# Mutating an antibody Fv against an Arcticibacter response regulator receiver domain

Target, a response regulator receiver domain-containing protein from Arcticibacter: MTKKVVIIERDRDILEVVSYILVDAGYAVSAIGPEDVTLEYIISEKPNLILLDVINISKEGTALCKAIKDNPELGKIPVVALSTHLKPQLIKETCADDVMKKPFDIDELLQIVEEHI

Starting Fv: VH: QVQLVQSGAEVKKPGASVKLSCKASGYTFDDYSMNWVRQAPGQGLEWIGRIKPDNGSTSYAQKFQGRATLTADESTSTAYMELSSLRSEDTAVYFCARDIIINLIYILDYWGQGTLVTVSS VL: DIQMTQSPSSLSASVGDRVTITCRASQSIILFLNWYQQKPGKAPKLLIYAASKLMSGVPSRFSGSGSGTDFTLTISSLQPEDFATYYCQQVYRKPLTFGQGTKVEIK

Predicted structure:
């Protein structure tokens, strides 16, 4: 039974590299930019984990994160935020189940995915 | 103006230990990891291990596990490598190298000048 | 461990020549490959990261290509300062292994 990760990230290089690493590790991966994503898309992909780019803790920066957690079909799915924010605990307190600070390496990625998926 | 300045050459007998230093300047020491790489005379480069100051973790090549110990002192911006139970095949130049991470890729962008360790009876 | 095999081990070339060095990984490393230049008595200098991305300040005559298992470093028109040993390094899985090196010598 293959676990599925949905990655929502605006940086195309990060999106591509993370997708390759997770596929190599045995996960199914659906990768999309935030400009193209909808809640209906995420529901249809049926992910076991969502990696979500969260630029800042503003209302706009956390809107998708909160919408996922508030949605009855998605709210139980773990969300790990990817962020450059200096105080990542604030993102975790706002919407995400955990935060991975950018920049991160392969071991950090694989560890946090394994921990939450 | 990133600089990594390494300690001076060492001459050791088999069975001894050596502790090398690498003093960093020109950047925030805890924000970047430090790698150690060696090069035996006339040979290629060999990765020894890596220390992450931000979470204190280390990793080592299997060959050095149990013999190499990497530490770091934030207050002096200095990384250390200790290698125990020295043998003649440990004769090499030992480099420290800082890494940055771009898109999950480790990039050893700045290197120290190297420290020659000679192990002879 | 991921083995990195460079080819050739050494080569002789003249100023102005096009030089090609290859590096093969024992398993896919995607694009997790760096290239270094090393002159005698000096530390290695990073030239290229992520297989093809040129470091700031590195002359444009250097280029890198490849992905997966097969990678190439090219010097389009060899200059006197380019006589050195070149190393590839995979940065995908620890230990972060190097190729054995390619020595570029003056003909």
């Amino acid at each position: 039974m293959t676990k599925k990760v949905v990655i929502i990230e605006r940086d195309r290089d990060i999106l591509e590299v993370v997708s390759y690493i997770l596929v190599d590790a045995g996960y199914a991966v659906s990768a999309i930019g935030p400009e193209d994503v909808t809640l209906e898309y995420i529901i249809s992909e049926k992910p076991n984990l969502i990696l979500l780019d969260v630029i800042n803790i503003s209302k706009e920066g956390t809107a998708l994160c909160k919408a996922i957690k508030d949605n009855p079909e998605l709210g139980k799915i773990p969300v790990v935020a990817l962020s450059t924010h200096l105080k990542p605990q604030l993102i975790k307190e706002t919407c995400a189940d955990d935060v991975m600070k950018k920049p991160f390496d392969i071991d950090e990625l694989l560890q946090i995915v394994e921990e939450h998926i | 103006q990133v600089q990594l300045v390494q300690s001076g050459a060492e001459v050791k007998k088999p069975g001894a230990s050596v502790k090398l230093s690498c003093k960093a300047s020109g950047y925030t020491f805890d924000d970047y990891s430090m790698n150690w790489v060696r090069q035996a005379p006339g040979q290629g480069l060999e990765w020894i291990g890596r220390i992450k100051p931000d979470n204190g973790s280390t990793s080592y090549a299997q060959k050095f596990q149990g013999r190499a110990t990497l530490t770091a002192d934030e207050s002096t911006s200095t990384a250390y490598m200790e290698l125990s139970s020295l043998r003649s095949e440990d004769t090499a130049v030992y480099f420290c190298a800082r890494d940055i991470i771009i898109n999950l890729i480790y990039i050893l962008d700045y290197w120290g000048q190297g420290t020659l360790v000679t192990v002879s009876s | 461990d991921i083995q990195m095999t460079q080819s050739p081990s050494s080569l002789s070339a003249s100023v102005g020549d096009r030089v090609t060095i290859t590096c093969r990984a024992s398993q896919s490393i995607i694009l997790f490959l760096n290239w270094y230049q090393q002159k005698p008595g000096k530390a290695p200098k990073l030239l290229i990261y992520a297989a093809s991305k040129l470091m700031s300040g590195v002359p444009s005559r250097f280029s890198g290509s490849g992905s997966g298992t097969d990678f190439t470093l090219t010097i389009s028109s060899l200059q006197p300062e380019d006589f050195a040993t070149y190393y590839c390094q995979q940065v995908y899985r620890k230990p972060l292994t190097f190729g054995q090196g390619t020595k570029v010598e003056i003909k």

The site combines a helical stretch of the target, from D13 to D24, with the loop P103 to D105 and the helix that follows it. V17, V18, I21, F104 and I106 form a hydrophobic patch, accompanied by Y20 and by acidic residues including D24, D105, D107 and E108.

Binder residues carry H: for the heavy chain or L: for the light chain, target residues have no prefix, and numbering is sequential along each chain. All structures and outcomes here are computed predictions, not laboratory measurements. Each candidate is made from, and compared with, the incumbent, meaning the best design so far.

1. H:I101L/H:N103L/H:L104G alters CDR-H3. H:I101 rests on P103, F104 and D105, H:N103 grazes D11, D13, I14 and V17, and H:L104 sits among V17, V18, I21, F104, I106 and L109. The combination is predicted to weaken binding, so the starting design stays. H:L101 loses D105, H:L103 lies against D13, and H:G104 only brushes F104 and I106. Taking a side chain out of the hydrophobic patch is a likely cost, although the mutations are not tested separately.

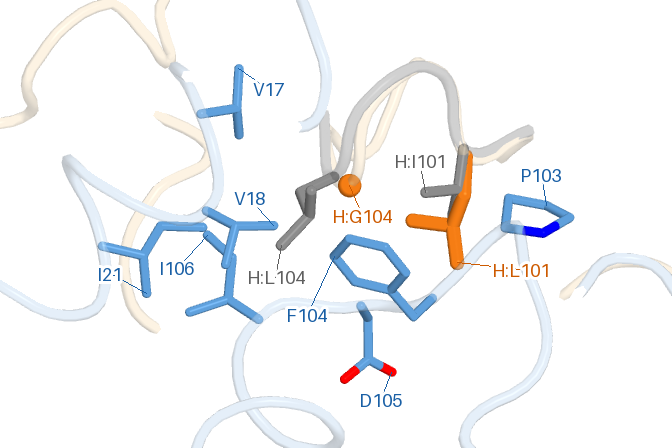
H:L104G and H:I101L near V17, I21, F104 and I106, with old side chains in gray, new ones in orange and target residues in blue. The close-ups each come from a single predicted structure, whose polar contacts are dashed; the description keeps to bonds found in a majority of the models.

2. H:L104Y/L:F32L/L:R93K changes the same leucine along with L:F32 in CDR-L1, which covers V17, I21 and I106, and L:R93 in CDR-L3, which forms a salt bridge with D24. Binding is predicted to weaken greatly, and the candidate is dropped. The Fv cannot be placed reliably on the target, so there are no new contacts to show which mutation matters.

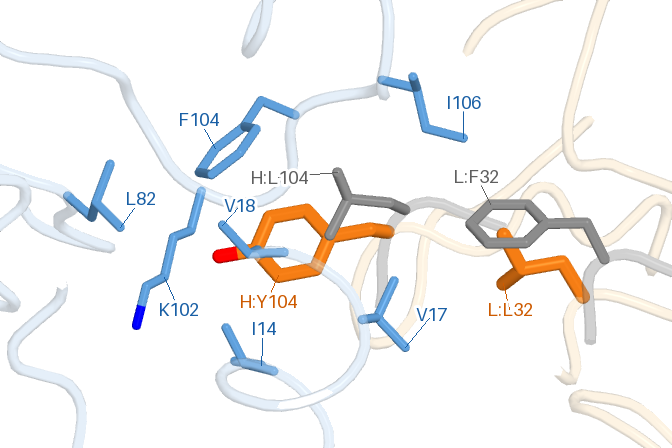
H:L104Y and L:F32L, with target residues including V17, V18, F104 and I106.

3. H:L104Y alone replaces the leucine in the hydrophobic patch with a larger, aromatic side chain. This is predicted to weaken binding severely, and the incumbent stands. Again no dependable pose emerges. The patch probably cannot accommodate the rigid ring and its hydroxyl, and this mutation would be enough to account for the previous result.

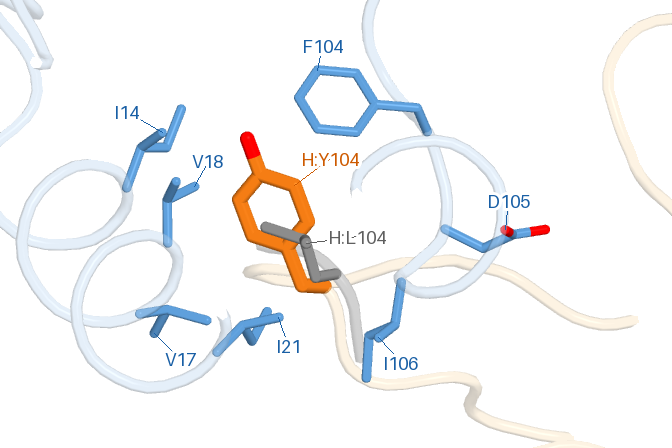
H:L104Y, shown with I14, V17, V18, I21, F104 and I106.

4. H:K52Y/H:L104I/L:V91W puts an isomer of leucine in the patch, replaces the CDR-H2 lysine that pairs with D105 and E108, and enlarges a CDR-L3 valine that skims I106. Together they are predicted to weaken binding sharply, and none is kept. The modelled pose is too uncertain to interpret. Lost charge pairing, isoleucine's branching near the backbone and tryptophan's bulk are all possible causes.

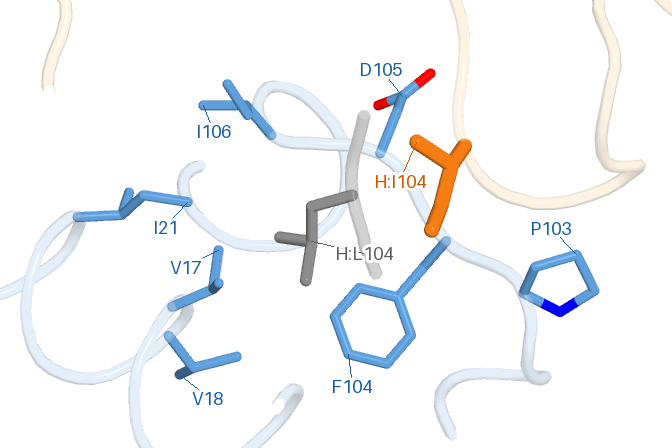
H:L104I laid onto the earlier design's pose, beside V17, V18, I21, F104 and I106.

5. L:Y92V replaces a CDR-L3 tyrosine that hydrogen-bonds to D24 and leans on I106. The mutation is predicted to weaken binding and is discarded. L:V92 makes only glancing contact with I21 and I106. Valine seems too short to fill this space, and it has no polar group to offer D24.

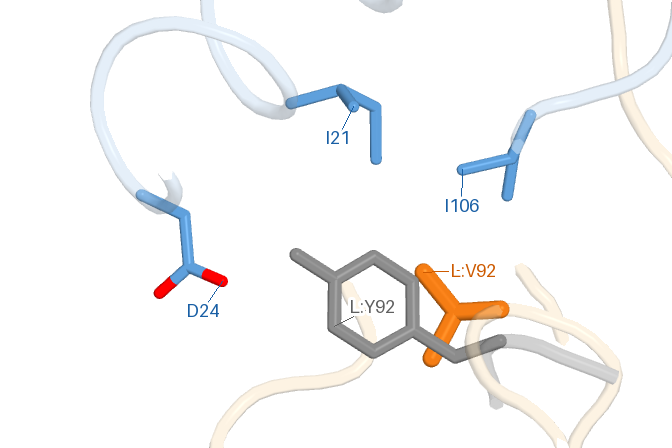
L:Y92V with I21, D24 and I106.

6. L:I30F changes a CDR-L1 residue that rests against Y20. It is predicted to strengthen binding, and this candidate becomes the incumbent. L:F30 keeps Y20 and also reaches E16 and V17, while L:Y92 gains packing against Y20. The broad ring probably covers the face of the helix better than isoleucine does.

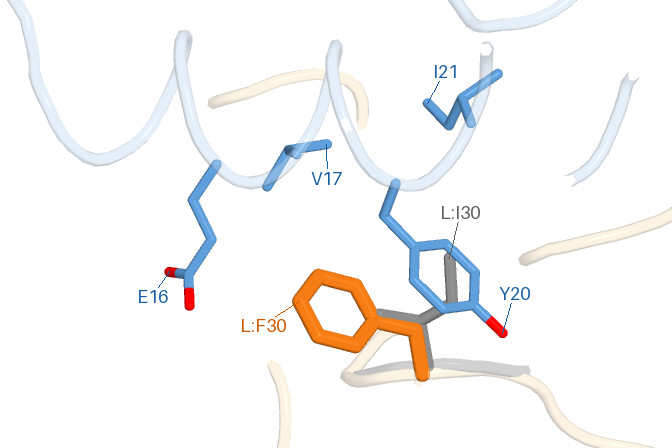
L:I30F beside E16, V17, Y20 and I21.

7. H:D54E lengthens an acidic CDR-H2 residue that has no consistent contact with the target. Predicted binding is essentially unchanged, so the incumbent remains. H:E54 does not engage the target either, which plausibly explains why a swap that preserves charge matters so little.

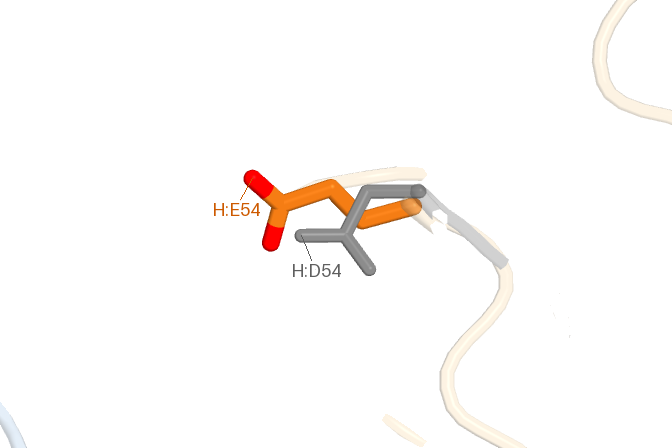
H:D54E, with no target residue near enough to draw.

8. L:F30S puts a small polar residue in place of the ring lying across E16, V17 and Y20. Binding is predicted to weaken, and phenylalanine is retained. L:S30 touches only Y20, which supports the idea that wider coverage of the helix is useful.

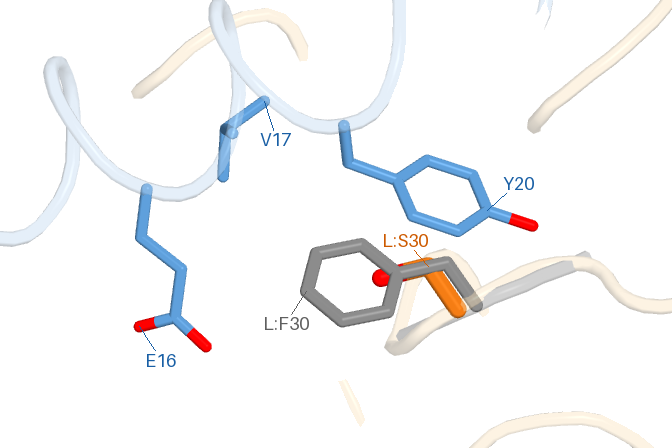
L:F30S with E16, V17 and Y20.

9. L:F30L exchanges the same ring on E16, V17 and Y20 for an aliphatic side chain. This candidate is predicted to weaken binding greatly and is set aside. L:L30 keeps only Y20. Nearby, the hydrogen bond from L:S28 to Y20, the packing of L:Y92 on Y20 and the salt bridge from L:R93 to D24 all disappear. Hydrophobicity alone appears insufficient here. The wider losses may be why leucine fares worse than serine, though the contacts do not show why it causes them.

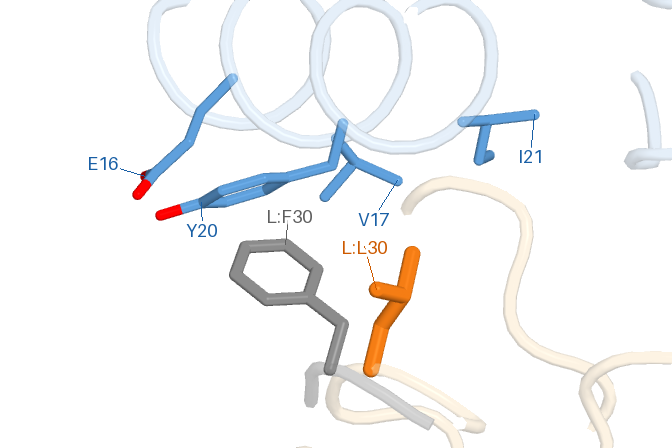
L:F30L alongside E16, V17, Y20 and I21.

10. L:S28Y/L:F32A/L:Y92L spans CDR-L1 and CDR-L3. L:S28 hydrogen-bonds to Y20, L:F32 covers V17, I21 and I106, and L:Y92 touches Y20 and I106 while bonding to D24. The set is predicted to weaken binding and is not carried forward. L:Y28 lies against Y20, L:A32 has no lasting contact, and L:L92 retains only I106. In the heavy chain, H:L104 trades I21 and L109 for I14, H:N103 packs against and hydrogen-bonds to D13, and H:K52 loses D105. Removing the aromatic side chains may outweigh the gains, but no single mutation can be blamed.

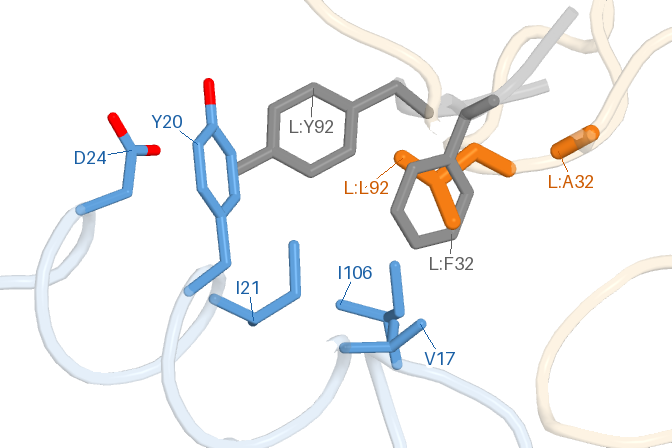
L:Y92L and L:F32A with V17, Y20, I21, D24 and I106.

11. L:Y92R puts a positive charge where tyrosine contacts Y20 and I106 and hydrogen-bonds to D24. It is predicted to leave binding about the same, and the incumbent keeps its tyrosine. L:R92 forms a salt bridge with D24 and rests on I21, while H:L104 loses I21 and L109. Unlike valine, arginine combines reach with a polar tip, which probably lets it stand in for tyrosine.

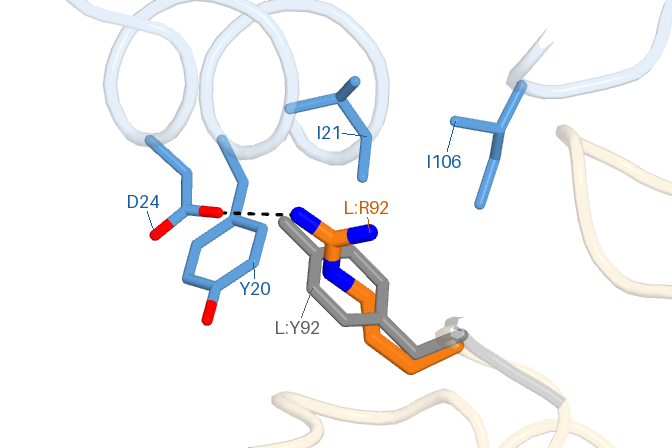
L:Y92R near Y20, I21, D24 and I106.

12. H:Y106N shrinks a CDR-H3 residue that both packs against and hydrogen-bonds to D105. Little change in binding is predicted, and the mutation is not adopted. H:N106 scarcely reaches D105, and H:L104 loses its contact with I106. The tyrosine's interaction with D105 therefore seems to contribute little.

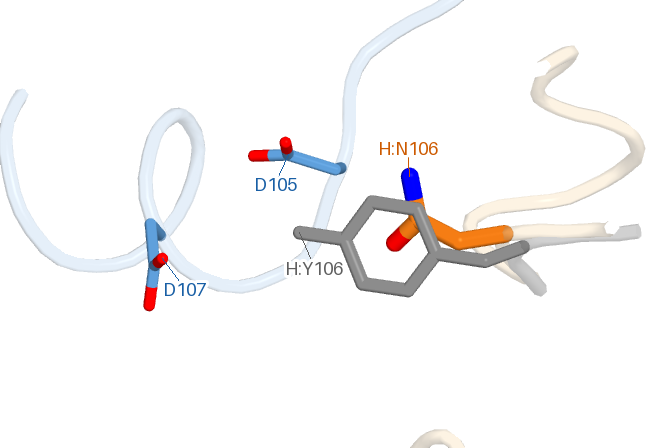
H:Y106N with D105 and D107.

13. H:D54E/H:Y106H/L:F30Y changes the aspartate that has no steady partner, the tyrosine bonded to D105, and the ring over E16, V17 and Y20. The combination is predicted to strengthen binding, and all three mutations pass into the new incumbent. H:E54 still has no partner, H:H106 preserves both the hydrogen bond and the packing with D105, and L:Y30 covers V17 and Y20. L:Y92 gains I21, while D105 loses its salt bridges with H:R50 and H:K52 and its contact with H:I101. These contacts do not readily explain the gain. H:D54E is neutral alone, which points toward the other mutations without separating them.

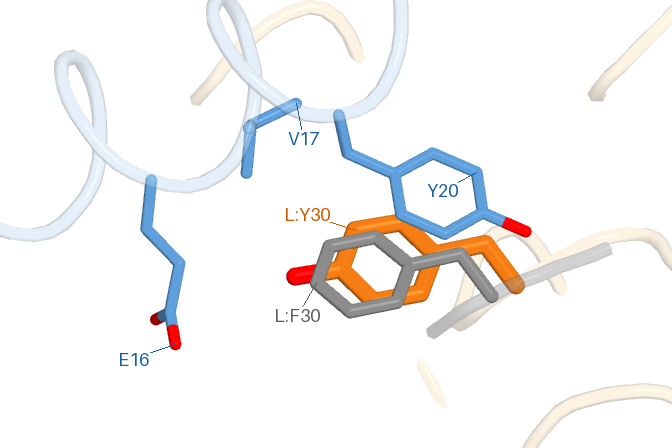
L:F30Y beside E16, V17 and Y20.

14. L:Y92F removes the hydroxyl from a tyrosine that now sits on I21 and I106 and hydrogen-bonds to D24. Binding is predicted to weaken, so tyrosine stays. L:F92 keeps the packing on I21 and I106 but loses the bond to D24. With so little else changed, that polar contact is the likely difference.

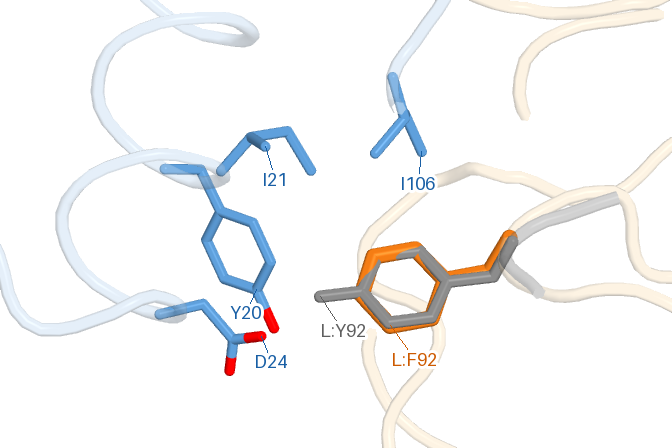
L:Y92F with Y20, I21, D24 and I106.

15. L:Y92R is applied to the current incumbent, replacing the same tyrosine on I21, I106 and D24. Predicted binding holds roughly level, and the incumbent is unchanged. L:R92 lies against I21 and I106 and forms a salt bridge with D24. Set beside the phenylalanine result, this suggests that D24 needs a partner here, and that either a neutral donor or a charged one serves.

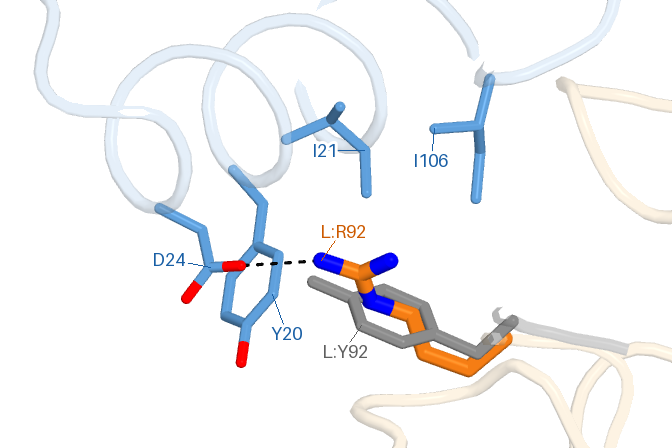
L:Y92R, drawn with Y20, I21, D24 and I106.

16. H:I101F/H:N103Q/H:H106E alters CDR-H3, where H:I101 rests on P103 and F104, H:N103 grazes D13, I14 and V17, and H:H106 bonds to D105. These mutations are predicted to weaken binding by a wide margin and are rejected. H:F101 contacts P103 and D105 but not F104, H:Q103 lies against D13, and H:E106 has no stable contact. H:L104 loses V18 and D105, and L:Y92 loses I21, although H:R50 and L:K94 gain salt bridges with D105. Glutamate may be repelled by D105, or phenylalanine may displace the loop, but neither effect is isolated.

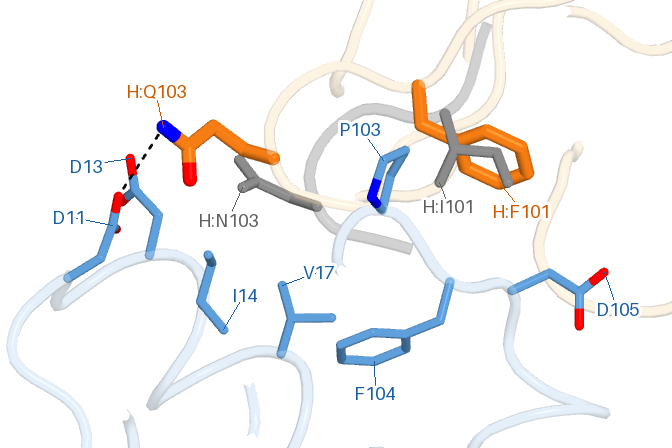
H:I101F and H:N103Q, with target residues including D13, P103, F104 and D105.

The best design overall is candidate 13: VH: QVQLVQSGAEVKKPGASVKLSCKASGYTFDDYSMNWVRQAPGQGLEWIGRIKPENGSTSYAQKFQGRATLTADESTSTAYMELSSLRSEDTAVYFCARDIIINLIHILDYWGQGTLVTVSS VL: DIQMTQSPSSLSASVGDRVTITCRASQSIYLFLNWYQQKPGKAPKLLIYAASKLMSGVPSRFSGSGSGTDFTLTISSLQPEDFATYYCQQVYRKPLTFGQGTKVEIK

It differs from the start by H:D54E/H:Y106H/L:I30Y. It is predicted to bind far more strongly than the starting Fv, and its interface is modelled with confidence.

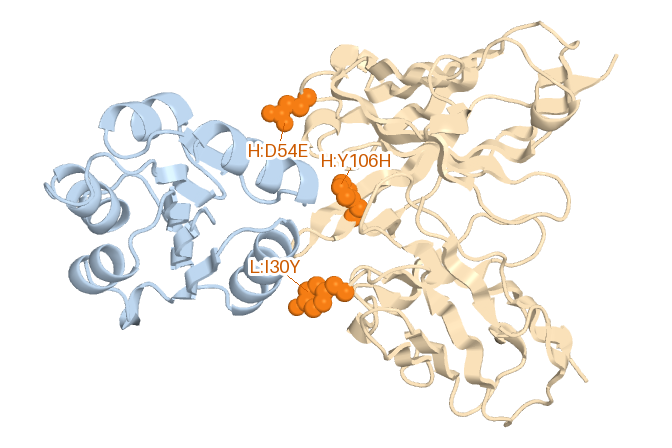
The whole final complex, with the target in pale blue, the binder in pale orange and the side chains that differ from the start as orange spheres.

The predictions favor a binder that fills the target's hydrophobic patch with well-fitting side chains. In the final design, H:L104 sits against V17, V18, F104, D105 and I106, flanked by H:I101 on P103 and F104 and by L:F32 on V17, I21 and I106. Every candidate that replaces H:L104 fares worse, though only tyrosine is tested alone. The case for keeping H:I101 and L:F32 rests on their contacts and on combined mutations.

Along the helix bearing Y20, the predictions favor an aromatic ring at L:30, either phenylalanine or tyrosine, that also reaches V17. At L:92 they favor a long side chain with a polar tip, either tyrosine or arginine, that can lie on the patch and engage D24. Among the other acidic residues, E108 pairs with H:K52 and D107 with L:K94. Contacts with D105 look more dispensable, since salt bridges to it are lost in an improved design and gained in a much poorer one.

The changes to avoid, on these predictions, are tyrosine at H:104, small or aliphatic residues at L:30, and side chains at L:92 that cannot bond to D24. Glycine at H:104 and an acid at H:106 are also suspect, with less certainty because each appears only alongside other mutations.